Scientist: The target is a nucleotidyltransferase family protein from Actinomycetota, possibly one domain of it.

Target: MSDCRAVRLAALLRAGGARFEVVGGTARHLAGDPRVPRDLDVAVRPDDVEALAVALGGVGAVLDPARARRLRVLRVDTAYGPLDVFVGAA

Starting nanobody, numbered sequentially: QVQLVESGGGLVQAGGSLRLSCAASGFTISNHAMAWYRQAPGKEREWVAAINHDGKYTRYADSVKGRFTISRDNAKNTVYLQMNSLKPEDTAVYYCNVAIVPPDGSIEDYWGQGTQVTVSA

Computed backbone of the complex, before any changes:
């Protein structure tokens, strides 16, 4: 597991079945930027929000898929750090 | 005592510009993604734009892409929406929003009072 907590959280969520695009600072870091991101930013399709919610359960966080789709932009706090979720158009 | 206060709305002719501000108090926006929404009379509130905590990732509704720009100034605890090339269909009350889901699954969902934007033909 990477020493960067944002990269670690992304890996845990993907192992839990979530489908998303890493964006923002973590995406730049994965592309070689040495600055360590503070938070994980993900873009997720509306159809993939349930899988994200299930994966979040595996890291001790709760996300209601209907609420996430309605709000479209929200922060989810997890034991592995904060997650900013950007829900796309259907 | 979390509060979001929108300002900068008004009446403008089509093709004009406005800049909206959302001043936050009771919390520090630097840790949060923020969004703008709008609601036209008789319609559901719709998402307009979003910005991540450090301002380097932004998203826009297709209807405003290329015309609107969301930005933030974390030192001033404020989010902005620059609206250019305004059209009558942009007429709405504009709201800013922050939403947080703590680990227990409860929701902290905050909205401002809104600011009216009216675009005349």

Colleague: All structures and binding changes here are computer predictions, not laboratory measurements.

Scientist: What happens when the binder's tyrosine 57 goes to leucine? It rests against the target's Val23 and Phe86.

Colleague: The variant scores below the starting design, with no reliable placement on the target. This CDR2 position probably needs a broad ring to cover that hydrophobic patch.

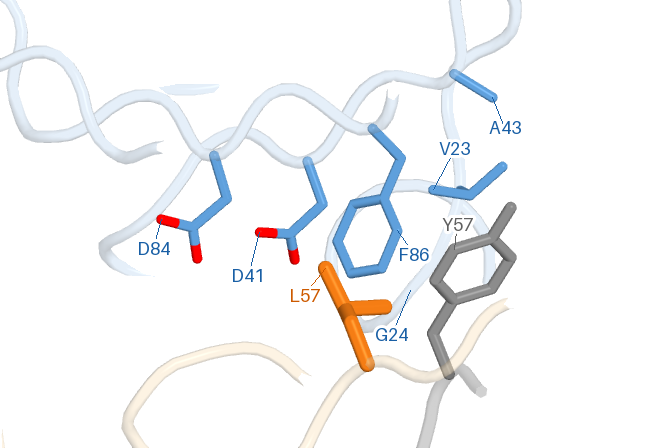
Tyrosine 57 to leucine near target Val23 and Phe86, with the old side chain gray, the new one orange and target residues blue. These views use one predicted model apiece and draw its polar contacts as dashes; the text goes by what most predictions agree on, which may be fewer bonds.

Scientist: And asparagine 31 to leucine, in CDR1? Its backbone hydrogen-bonds to the target's Arg75.

Colleague: Computed binding holds steady, so the swap is left out. The bond survives, as expected for one made by the main chain.

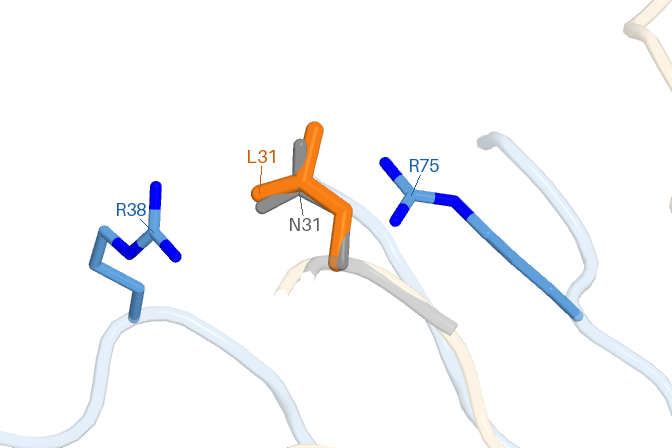
Asparagine 31 to leucine, with target Arg38 and Arg75.

Scientist: In CDR3, Asp109 only grazes the target's Leu71. What about aspartate 109 to arginine?

Colleague: It is predicted to be very harmful, and the complex becomes uncertain. Reversing the charge may bring repulsion from the target's nearby Arg67 and Arg70.

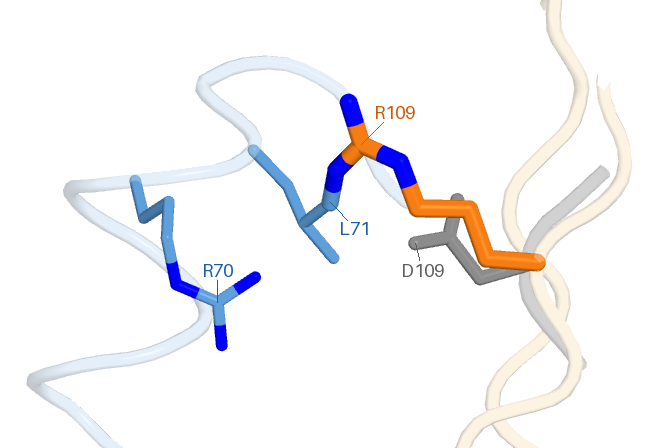
Aspartate 109 to arginine, with target Arg70 and Leu71.

Scientist: How does isoleucine 107 to leucine fare? That CDR3 residue leans on the target's Arg67.

Colleague: It outperforms the starting design in silico and becomes the parent sequence, the base for further swaps. Leu107 touches both Arg67 and Leu71 on the target's helix, and the binder's Gly105 gains a backbone hydrogen bond to Arg67. Removing isoleucine's branch near the backbone may let the loop settle.

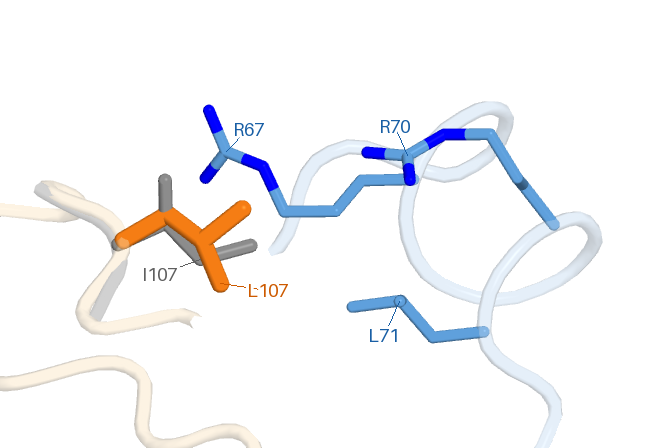
Isoleucine 107 to leucine, with target Arg67, Arg70 and Leu71.

Scientist: Histidine 53 to methionine? In CDR2, the histidine touches the target's Asp39 and hydrogen-bonds to it.

Colleague: Computed binding goes down sharply, with no dependable docking. Methionine's side chain cannot donate a hydrogen bond, which likely matters among the target's Asp39, Asp41 and Asp84.

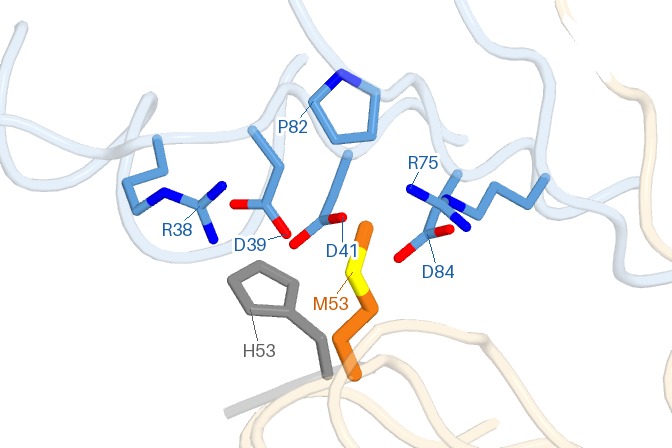
Histidine 53 to methionine, with target Asp39, Asp41 and Asp84.

Scientist: The parent's Asn31 now bonds to the target's Arg38 as well as Arg75. What about asparagine 31 to serine?

Colleague: That is predicted to be harmless but no help, and the parent stays. The Arg38 bond disappears while the backbone bond to Arg75 remains. As with leucine, the side chain seems to matter little.

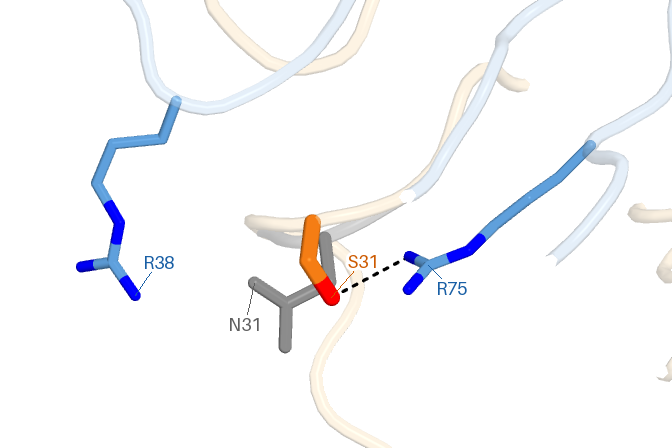
Asparagine 31 to serine, with target Arg38 and Arg75.

Scientist: And proline 102 to alanine, where CDR3 just brushes the target's Asp77?

Colleague: The variant is predicted to bind much more weakly, and its position on the target is unclear. So faint a contact cannot explain that; proline's ring may hold the loop in shape.

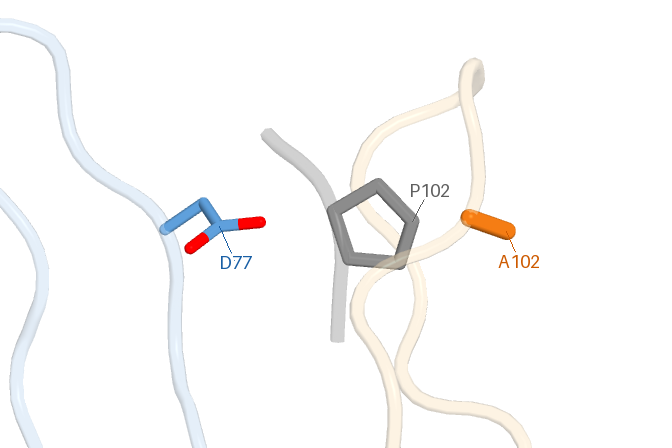
Proline 102 to alanine, overlaid on the parent's pose, with target Asp77.

Scientist: What does leucine 107 to serine do? The leucine lies against the target's Arg67 and Leu71.

Colleague: It scores above the parent sequence and replaces it. Ser107 touches only Arg67. The binder's Gly105 loses its bond to that arginine, but Ile100 and Glu108 gain backbone bonds to it, and Val101 reaches the target's Val62. The loop's fit apparently matters more than hydrophobic bulk at 107.

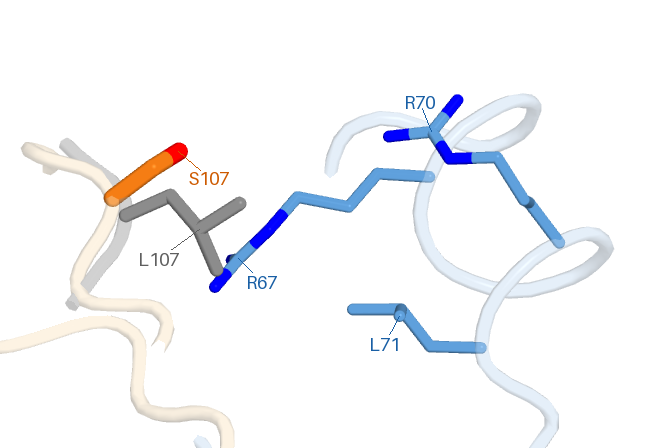
Leucine 107 to serine, with target Arg67, Arg70 and Leu71.

Scientist: Ser30 in CDR1 hardly meets the target's Arg38. What about serine 30 to aspartate?

Colleague: It scores level with the parent and is not kept. Asp30 makes a backbone hydrogen bond to Arg38 but no salt bridge, so its charge seems to go unused.

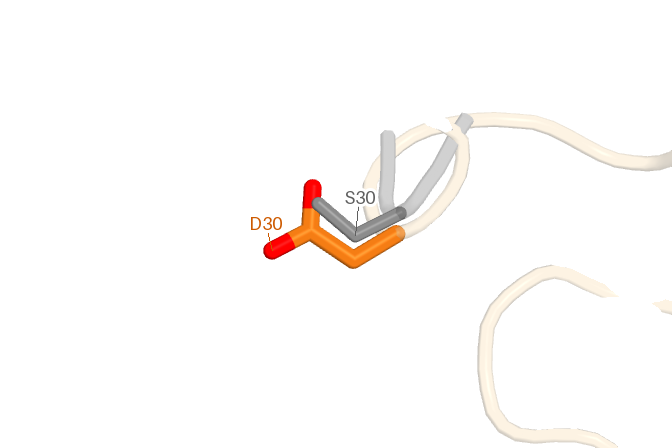
Serine 30 to aspartate, with no target residue near enough to draw.

Scientist: And proline 102 to valine, given the proline's faint contact with the target's Asp77?

Colleague: That underperforms badly in silico. Valine still skims Asp77, and the binder's Ser107 gains a hydrogen bond to the target's Arg67. However, Ile100 and Glu108 lose their bonds to that arginine, and Val101 leaves the target's Val62. Together with the alanine result, this suggests proline organizes its neighbors.

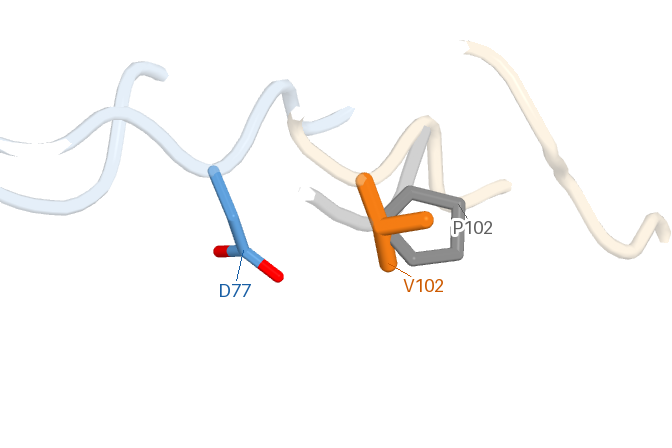
Proline 102 to valine, with target Asp77.

Scientist: Alanine 33 to proline? This CDR1 residue sits against the target's Asp84 and Phe86.

Colleague: Computed binding goes up, making this the parent sequence. Pro33 keeps those contacts and adds the target's Val73 and Arg75. Its ring probably fills space over these strands, and may stiffen the loop.

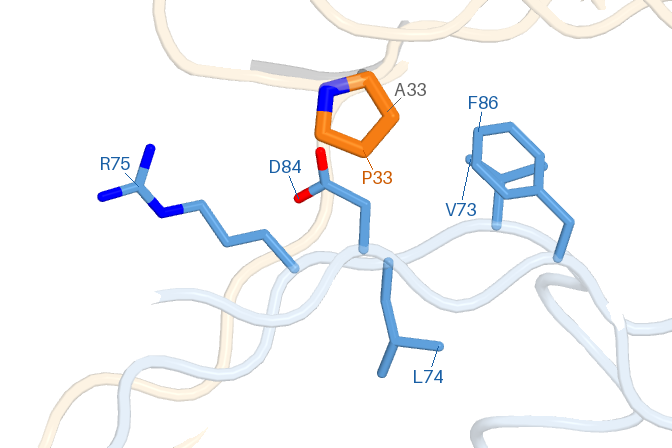
Alanine 33 to proline, with target Val73, Arg75, Asp84 and Phe86.

Scientist: Next door, His32 rests on the target's Arg75. What comes of histidine 32 to tyrosine?

Colleague: The variant is predicted to bind more tightly and is carried forward. Tyr32 also lies on Arg75, and the binder's Asn52 now presses against the target's Asp41. A larger aromatic ring may suit arginine's flat, positive end.

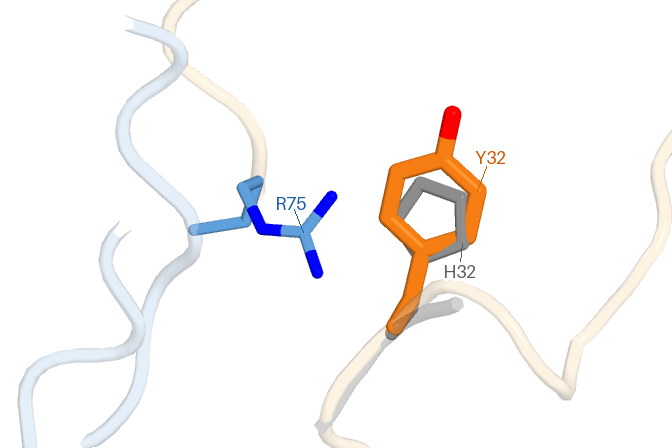
Histidine 32 to tyrosine, with target Arg75.

Scientist: How about proline 103 to valine, where CDR3 lies against the target's Asp77?

Colleague: Predicted binding is about unchanged, so proline stays. Valine keeps that contact, though the binder's Asn52 and Ser107 lose their packing against the target's Asp41 and Arg67, respectively. This proline seems less important to the loop than Pro102.

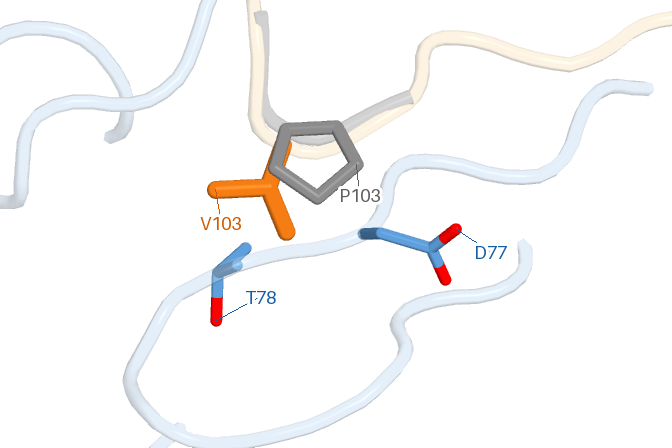
Proline 103 to valine, with target Asp77 and Thr78.

Scientist: Alanine 35 to glycine? Its methyl group meets the target's Val73.

Colleague: The swap is predicted to be helpful and joins the parent sequence. Gly35 scarcely reaches Val73, and the binder's Asn52 no longer presses against the target's Asp41. The contacts do not explain the gain.

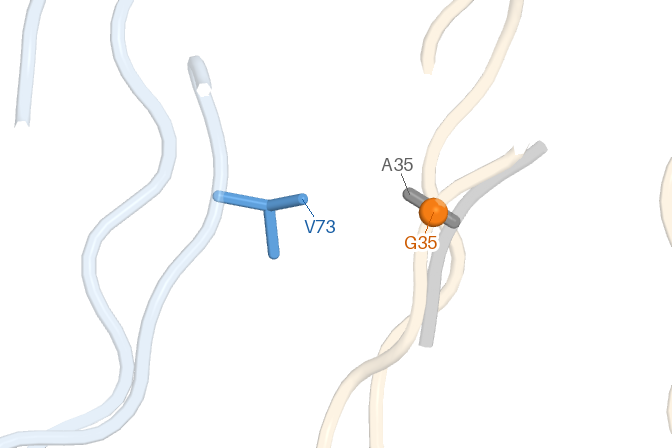
Alanine 35 to glycine, with target Val73.

Scientist: And asparagine 52 to aspartate? In CDR2, it hydrogen-bonds to the target's Asp41 and touches Phe86.

Colleague: The two score alike, and asparagine is retained. Asp52 keeps the Phe86 contact but trades the bond for a like charge beside Asp41. The similar shape may be enough, though the contacts would suggest a penalty.

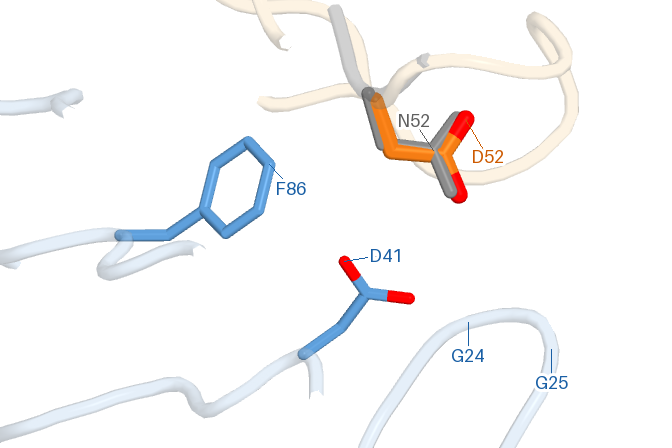
Asparagine 52 to aspartate, with target Asp41 and Phe86.

Scientist: What about lysine 56 to arginine? This CDR2 lysine touches the target's Arg28, with Arg35 also close.

Colleague: It is predicted to be neutral, leaving the parent in place. Arginine keeps the same contact and the same positive neighbors, so presumably little changes.

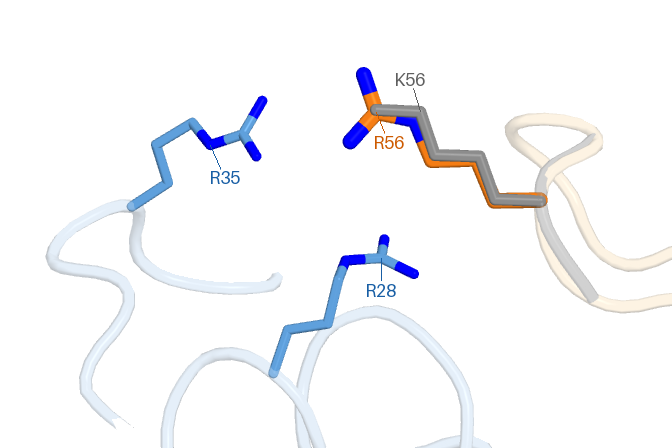
Lysine 56 to arginine, with target Arg28 and Arg35.

Scientist: Which design is best overall?

Colleague: The one carrying Tyr32, Pro33, Gly35 and Ser107. It scores far above the start, with a confidently predicted interface.

Final sequence: QVQLVESGGGLVQAGGSLRLSCAASGFTISNYPMGWYRQAPGKEREWVAAINHDGKYTRYADSVKGRFTISRDNAKNTVYLQMNSLKPEDTAVYYCNVAIVPPDGSSEDYWGQGTQVTVSA

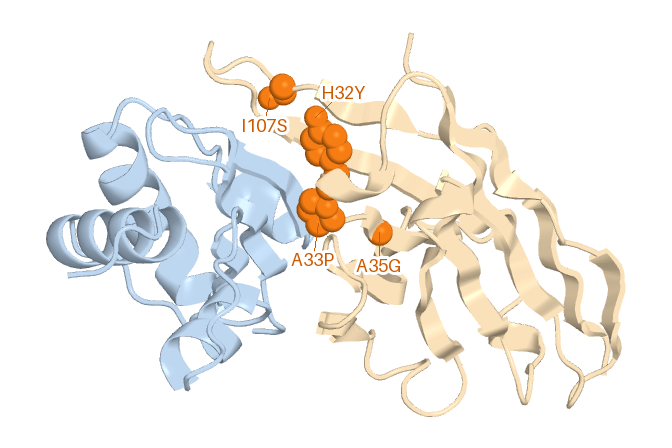
The final complex, with the target pale blue, the binder pale orange and changed side chains as orange spheres.

Scientist: So what does this target want from a binder?

Colleague: The predictions favor covering its strands with rings: the binder's Tyr57 on Val23 and Phe86, Pro33 among Val73, Arg75, Asp84 and Phe86, and Tyr32 on Arg75. They also favor polar His53 beside the target's Asp39, and glycine over alanine at binder position 35.

In CDR3, Ala99 and Val101 pair backbone to backbone with the target's strand at Arg75 and Asp77, probably supported by Pro102. Small, polar Ser107 appears to let the loop close around the target's Arg67, which forms a salt bridge with the binder's Asp109 in the final model.

Binder positions 30, 31, 52, 56 and 103 tolerate the swaps tried. The predictions argue against losing the aromatic ring at 57, the hydrogen-bond donor at 53 or the proline at 102, and against a positive charge at 109.